The target is a BTB domain-containing protein, or possibly one domain of it, from the fungal family Gigasporaceae. The starting design, a 64-residue minibinder, lays its β-strands and an N-terminal loop across a helical surface that mixes nonpolar and charged side chains.

Target sequence: MSTKSLPPIQPIPDLQSSSTISNNCHKSNNIPDNYALHYLRSVGHEHFNNKETATVELQLEGFPNDPFYIHREYLVIQSTYFRDLFQNLKQSDLVIIEVPSPETFSDVLEWLYTGNSDKFYDSMTEYNWHEIWENVEFLGLGIEAKTVCMAFYQEVIDV

Starting binder: RRILGITEVEIGNVTYLFAEFKKGDRVVVYYTEEVDGELFFKELSLEEAEKKLAEVLALEAAAQ

The two are predicted to dock like this:
């Protein structure tokens, strides 16, 4: 059987992998990405930190006994930091990173999975909002996460 | 429930976001523009936000 009998387009990852890892599928940052993100978030509460379904163990530097169990697709669709990181670490199942605020990272990670902006807002306090903002900036998150942070700042800090 | 709805519109290198936010007994909209990494943030009344959203949607239609 010649190689011409194979599909000319490599298999495209399912909806859980929204990146264009395969060179045979082009996605824009328009309506199609919004559908993928919406689907991921609809099941995100089931997958957040779920060792049974996760494909990557993520450790924060200095906290090796408190790993996160993550799914690349939730991170790369929303974070320029993780998009760049996993482009360079395509086969890694253990990743160690340093973030500005290890103590608030879990709240940001949960938001990436669920899109629950009320819970994200409620995780902020006058004492930790700046640390959460620093994580949002470091991870290169989009305007949605930043707007929630700025709404908290305006409602609670800049009164 | 505090954040009632989020609308995001991307036109070229500009991203517009409208976050409908319950502020006590009234509703406001936290409006954000992002252009090349620079953010503009402002609280709008619901009326102001409706006018701004109509302007943004008209820009989107014209850019097609």
């Amino acid at each position: 059987m010649s190689t011409k009998s194979l599909p000319p387009i490599q298999p495209i990852p399912d909806l859980q992998s929204s990146s264009t890892i395969s060179n045979n599928c082009h996605k824009s940052n328009n309506i199609p990405d919004n559908y993928a993100l919406h689907y991921l978030r609809s099941v995100g509460h089931e997958h957040f930190n779920n060792k049974e379904t996760a494909t990557v163990e993520l450790q924060l530097e200095g906290f090796p006994n408190d790993p996160f169990y993550i799914h690349r697709e939730y991170l790369v669709i929303q974070s320029t930091y993780f998009r760049d990181l996993f482009q360079n670490l395509k086969q890694s199942d253990l990743v160690i990173i340093e973030v500005p605020s290890p103590e608030t990272f879990s709240d940001v990670l949960e938001w990436l999975y669920t899109g629950n902006s009320d819970k994200f807002y409620d995780s902020m306090t006058e004492y930790n909002w700046h640390e959460i903002w620093e994580n949002v900036e470091f991870l290169g998150l989009g305007i949605e996460a930043k707007t929630v942070c700025m709404a908290f700042y305006q409602e609670v800090i800049d009164v | 429930r505090r954040i009632l709805g989020i609308t995001e519109v991307e036109i070229g290198n500009v991203t517009y976001l409208f976050a409908e936010f319950k502020k006590g007994d009234r509703v406001v909209v936290y409006y954000t523009e992002e252009v090349d990494g620079e953010l503009f943030f402002k609280e709008l009344s619901l009326e102001e936000a409706e006018k701004k959203l109509a302007e943004v949607l008209a820009l989107e239609a014209a850019a097609q």

None of these binders has been made or tested; all structures and binding outcomes are computed. Each trial mutates the binder and is compared with the parent sequence, the best design so far.

## Trial 1: positions 10 and 17

Q: Could Glu10 to Ala with Leu17 to Arg strengthen binding?

A: No, predicted binding falls steeply. In the parent sequence, Leu17 on strand 2 rests against target Ile143, Glu144 and Thr147, while Glu10 on strand 1 only grazes target Asn30. The variant cannot be placed reliably, so its contacts are unknown. A long, charged arginine may suit that partly nonpolar patch poorly, but neither mutation is tested alone.

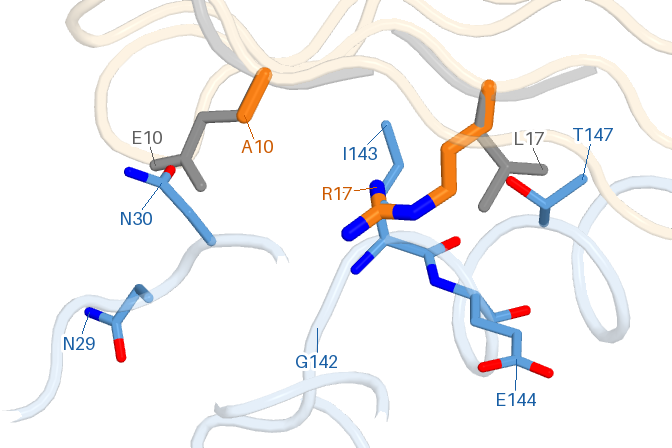
Leu17 to Arg and Glu10 to Ala are overlaid on the parent's pose, with old side chains gray, new ones orange and target residues, including Asn30, Ile143 and Thr147, blue. Throughout, dashed lines are the polar contacts of just the one model drawn; a bond that most other predictions lack is treated as absent in the text.

## Trial 2: position 17

Q: Does the Leu17 to Val variant bind more tightly than the parent sequence?

A: No, modelled binding is weaker. Valine keeps target Ile143 and Thr147 but no longer reaches Glu144. The binder shifts and its Phe21 leaves target Ala151, suggesting that nonpolar character alone is not enough here.

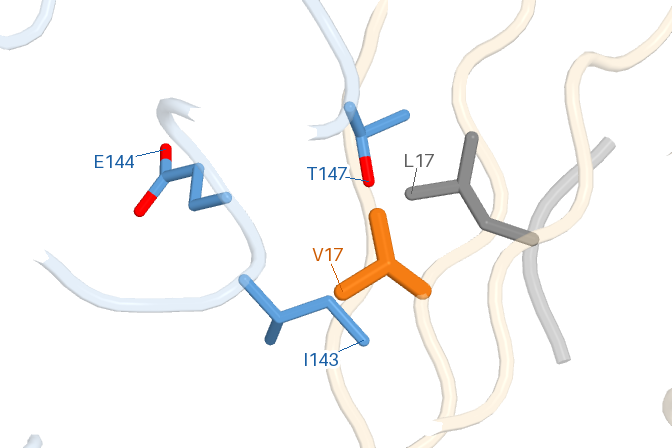
Leu17 to Val is shown beside target Ile143, Glu144 and Thr147.

## Trial 3: positions 15 and 17

Q: Is there any benefit from Thr15 to Ser with Leu17 to Ser?

A: Neither benefit nor harm is predicted. In a shifted pose, both strand 2 positions still touch target Ile143. Ser17 loses target Glu144 but hydrogen-bonds to Thr147, which may repay the lost packing as valine cannot.

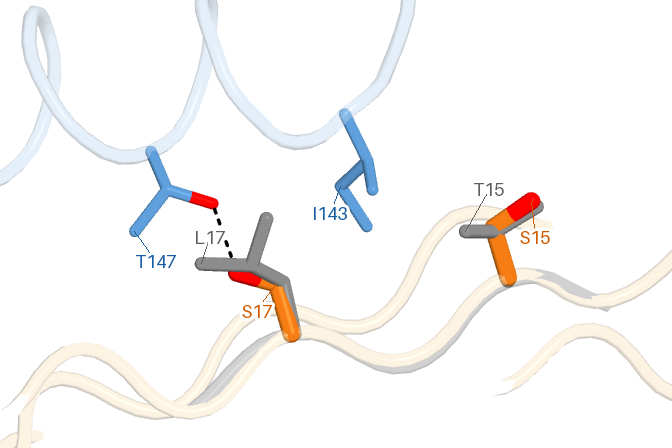
Thr15 to Ser and Leu17 to Ser appear with target Ile143 and Thr147.

## Trial 4: positions 53 and 60

Q: Should we worry that Leu53 to Tyr with Glu60 to Tyr might harm binding?

A: No, binding is predicted to improve, and this variant becomes the parent sequence. Neither original residue, both on the binder's helix, has a lasting target contact. As the pose adjusts, Tyr53 meets target Ile21, Asn24 and Cys25, and Tyr60 meets target Asn30, Ile31 and Pro32. They also hydrogen-bond to the target backbone, at Cys25 and Asn30 respectively. Tyrosine's broad ring and hydroxyl plausibly extend the interface, though this trial cannot divide the credit.

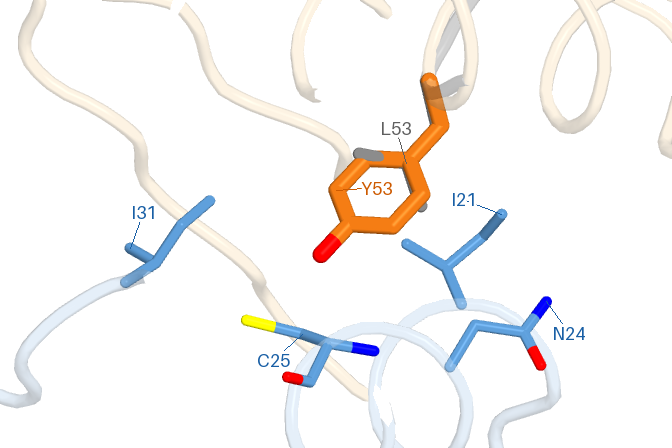
Leu53 to Tyr is shown with target Ile21, Asn24, Cys25 and Ile31.

## Trial 5: position 41

Q: Is Phe41 to Leu worth making?

A: Probably not; binding is predicted to fall sharply. On strand 4, leucine touches target Met150 and Gln154 just as phenylalanine does, so those contacts do not explain the loss. The flat ring may cover them more fully. Nearby, binder Glu43 loses its hydrogen bond to target Gln154.

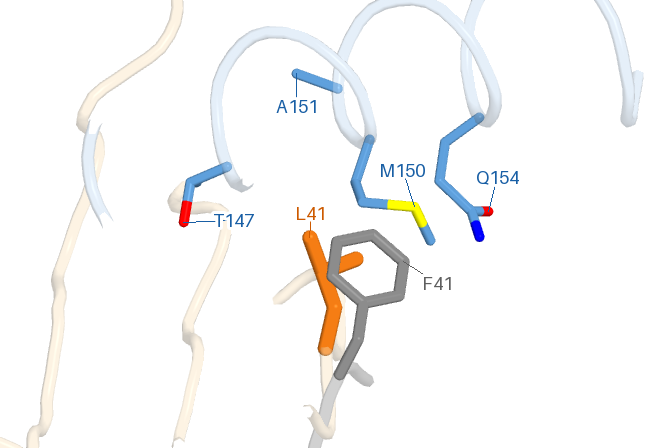
Phe41 to Leu appears beside target Met150, Ala151 and Gln154.

## Trial 6: positions 2 and 6

Q: Could Arg2 to Met with Ile6 to Glu boost binding?

A: No, a large drop is predicted. In the binder's loop, Met2 keeps the backbone hydrogen bond to target Asp118 but loses arginine's salt bridge to Asp122 and its packing against Tyr121. On strand 1, Glu6 puts a negative charge against target Glu144, where isoleucine rests without repulsion. Either change could be costly.

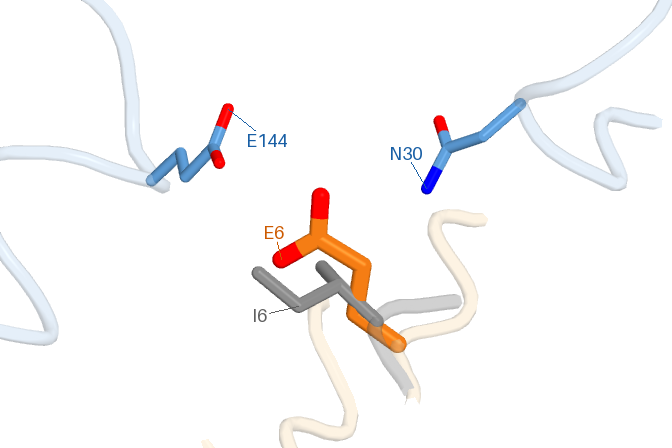
Ile6 to Glu is shown with target Asn30 and Glu144.

## Trial 7: positions 49 and 50

Q: Does Ala49 to Ile with Glu50 to Phe give tighter binding?

A: No, computed binding is much weaker. Both original helix residues skim the target around Ile21, and neither replacement finds a steady partner. The binder moves, separating its Thr7 from target Cys25 and its Val9 from target Ile31. The added bulk may act indirectly, but the contacts leave the cause unclear.

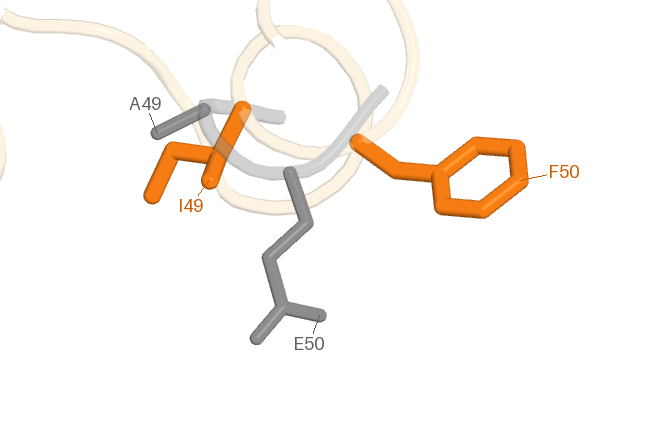
Ala49 to Ile and Glu50 to Phe appear with no target residue near enough to draw.

## Trial 8: positions 19 and 39

Q: Is anything gained from Ala19 to Gln with Leu39 to Val?

A: Nothing; the pair is a serious predicted liability. On strand 2, Gln19 presses against target Thr147, which alanine hardly reaches. On strand 4, Val39 keeps target Met150 but loses leucine's contact with Lys146, and the pose shifts. A partly buried amide, the shorter side chain at 39, or both could be responsible.

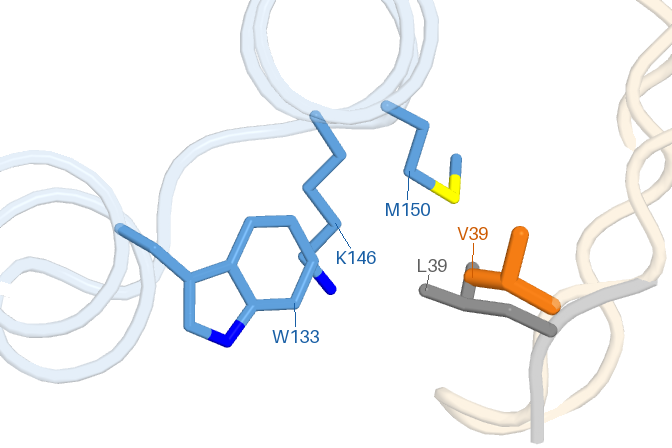
Leu39 to Val is shown near target Trp133, Lys146 and Met150.

## Trial 9: position 21

Q: Should Phe21 to Tyr worry us?

A: Yes, binding is predicted to worsen greatly. Phe21 on strand 2 sits against target Tyr121, Ala151 and Glu155. Tyrosine adds hydrogen bonds to Tyr121 and Glu155 but leaves Ala151, while binder Tyr30 and Leu39 also lose packing. Accommodating the hydroxyl may cost more than its hydrogen bonds return.

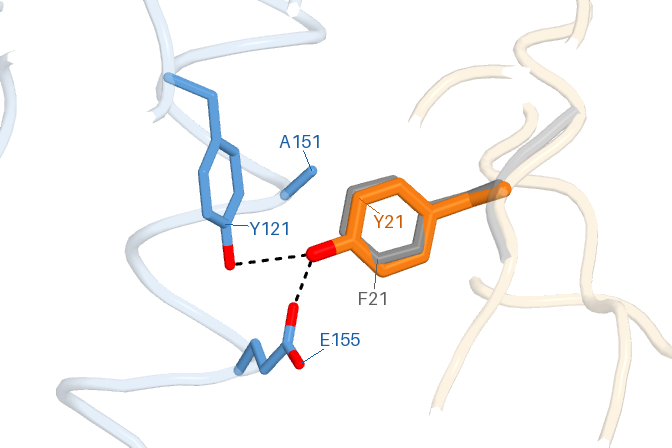
Phe21 to Tyr appears among target Tyr121, Ala151 and Glu155.

## Trial 10: position 19

Q: Is Ala19 to Leu worthwhile?

A: Probably, yes. A gain in binding is predicted, and Leu19 joins the parent sequence. Where alanine only brushes target Thr147, leucine settles against both Thr147 and Val148, probably filling a gap with nonpolar surface. Elsewhere, binder Glu50 gains a hydrogen bond to target Asn24, while binder Thr7 loses some packing.

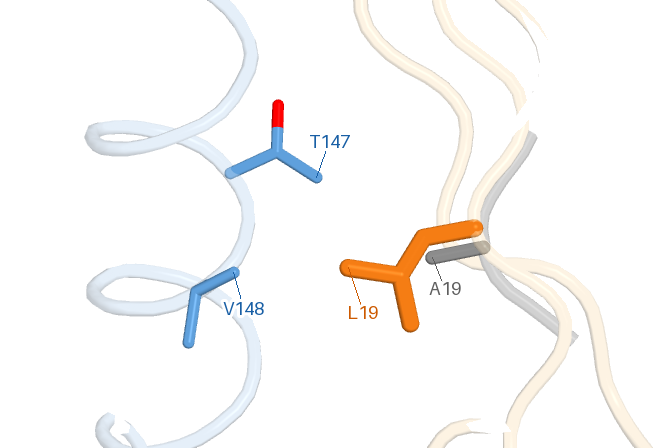
Ala19 to Leu is shown with target Thr147 and Val148.

## Trial 11: positions 6 and 10

Q: Could Ile6 to Gln with Glu10 to Tyr raise affinity?

A: No, the pair is expected to lower it. Gln6 keeps isoleucine's contact with target Glu144 and adds a hydrogen bond, and Tyr10 reaches target Lys27 where glutamate has no steady partner. However, the binder shifts, and its Val9, Leu17 and Leu46 lose packing, which may outweigh those additions.

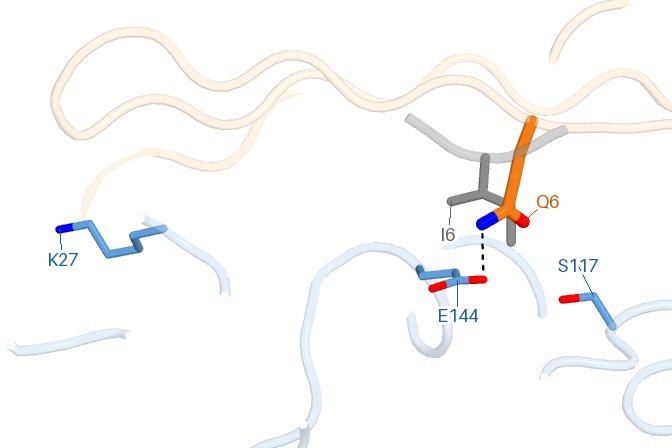
Ile6 to Gln appears with target Lys27, Ser117 and Glu144.

## Trial 12: position 57

Q: Does the Leu57 to Phe variant hold the target more tightly?

A: No, predicted binding is essentially unchanged. Leu57 on the helix leans on target Ile31, whereas phenylalanine, in a shifted pose, makes no lasting contact. That packing appears dispensable.

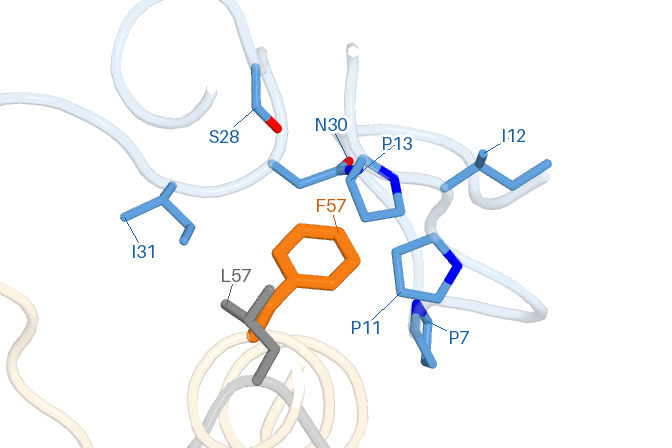
Leu57 to Phe is shown near target Ser28, Asn30 and Ile31.

## Trial 13: position 8

Q: Does Glu8 to Tyr bring any benefit?

A: The prediction shows no benefit and no harm. Glu8 on strand 1 touches target Ile143 but lies near the like-charged Glu144. Tyrosine removes that repulsion and hydrogen-bonds to target Asn34. Meanwhile, binder Glu34 loses its salt bridge to target Lys146 as the pose moves, so the effects may cancel.

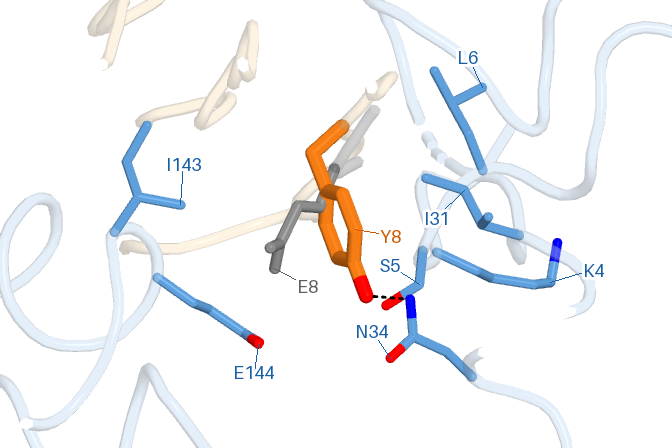
Glu8 to Tyr appears with target Asn34, Ile143 and Glu144.

## Trial 14: position 53

Q: Is the reversion of Tyr53 to Leu cause for concern?

A: No, it seems to leave predicted binding alone. In the current parent sequence, Tyr53 only grazes target Asn24 and Ile31, and leucine instead rests on target Ile21 and Cys25. This points to Tyr60 as the more useful tyrosine, at least with Leu19 present.

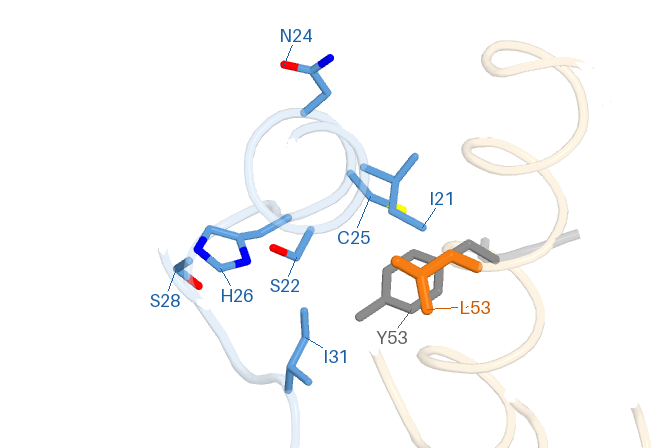
Tyr53 to Leu is shown with target Ile21, Asn24, Cys25 and Ile31.

## Trial 15: position 50

Q: Is Glu50 to Ser worth adopting?

A: Not for binding; no change is expected. The short serine gives up glutamate's hydrogen bond and packing with target Asn24, and merely brushes target Met1 and Leu6 in a shifted pose. Competition from water may make that bond worth little.

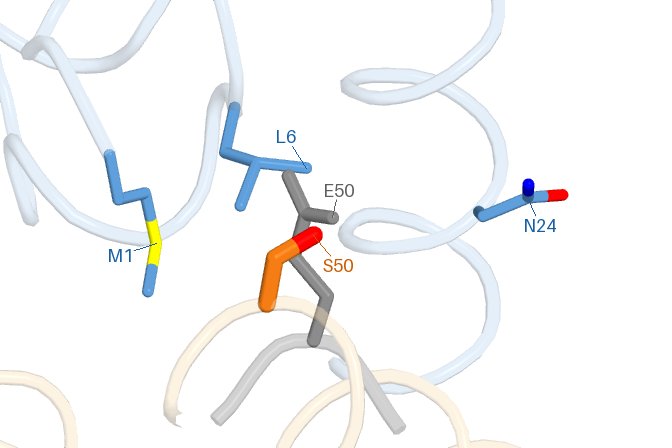
Glu50 to Ser appears with target Met1, Leu6 and Asn24.

## Trial 16: position 57 again

Q: Could Leu57 to Val improve binding?

A: No, modelled binding stays level. Leucine's packing on target Ile31 gives way to glancing contacts with Ser28 and Ile31. Since phenylalanine is also tolerated, size seems to matter little here.

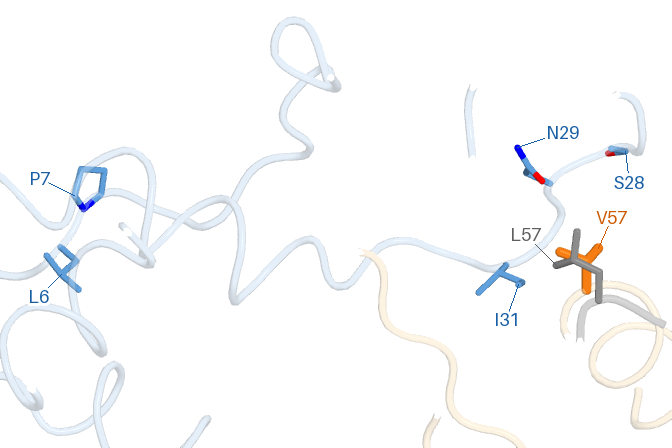
Leu57 to Val is shown near target Ser28, Asn29 and Ile31.

## What the predictions favor

The best design comes from trial 10. It carries Ala19 to Leu, Leu53 to Tyr and Glu60 to Tyr, has a confidently modelled interface, and is predicted to bind far better than the starting design.

Final binder: RRILGITEVEIGNVTYLFLEFKKGDRVVVYYTEEVDGELFFKELSLEEAEKKYAEVLALYAAAQ

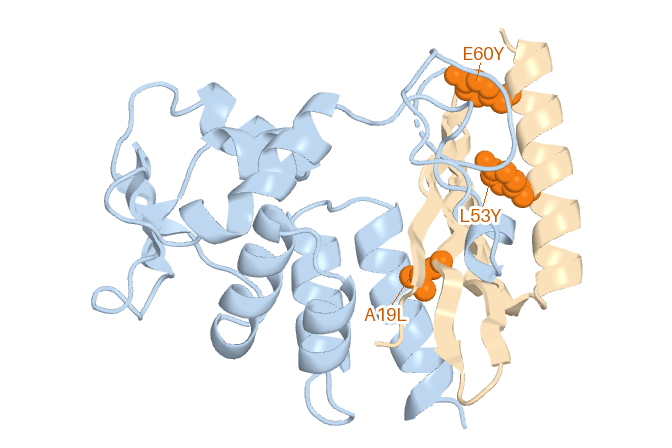
The final complex shows the target in pale blue and the binder in pale orange, with side chains changed from the start as orange spheres.

The predictions favor well-fitted nonpolar side chains along the target helix from Ile143 to Glu155: binder Leu19, Phe21 and Phe41, with Leu17 and possibly Leu39. Position 17 also accepts a hydrogen-bonding serine, at least alongside Ser15. At the acidic edge, they favor keeping binder Arg2 opposite target Asp122 and Ile6 opposite target Glu144, though both lessons come from paired mutations. Binder Tyr60 appears to add a second foothold at target Ile31 and Pro32, while binder positions 8, 53 and 57 tolerate change.

They disfavor seemingly mild swaps in the binder's central patch, namely Val17, Tyr21 and Leu41. With less certain attribution, they also disfavor Arg17, an acid at position 6, Gln19, and bulky residues at 49 and 50. On this target, an added hydrogen bond is not expected to help when it disturbs the surrounding packing.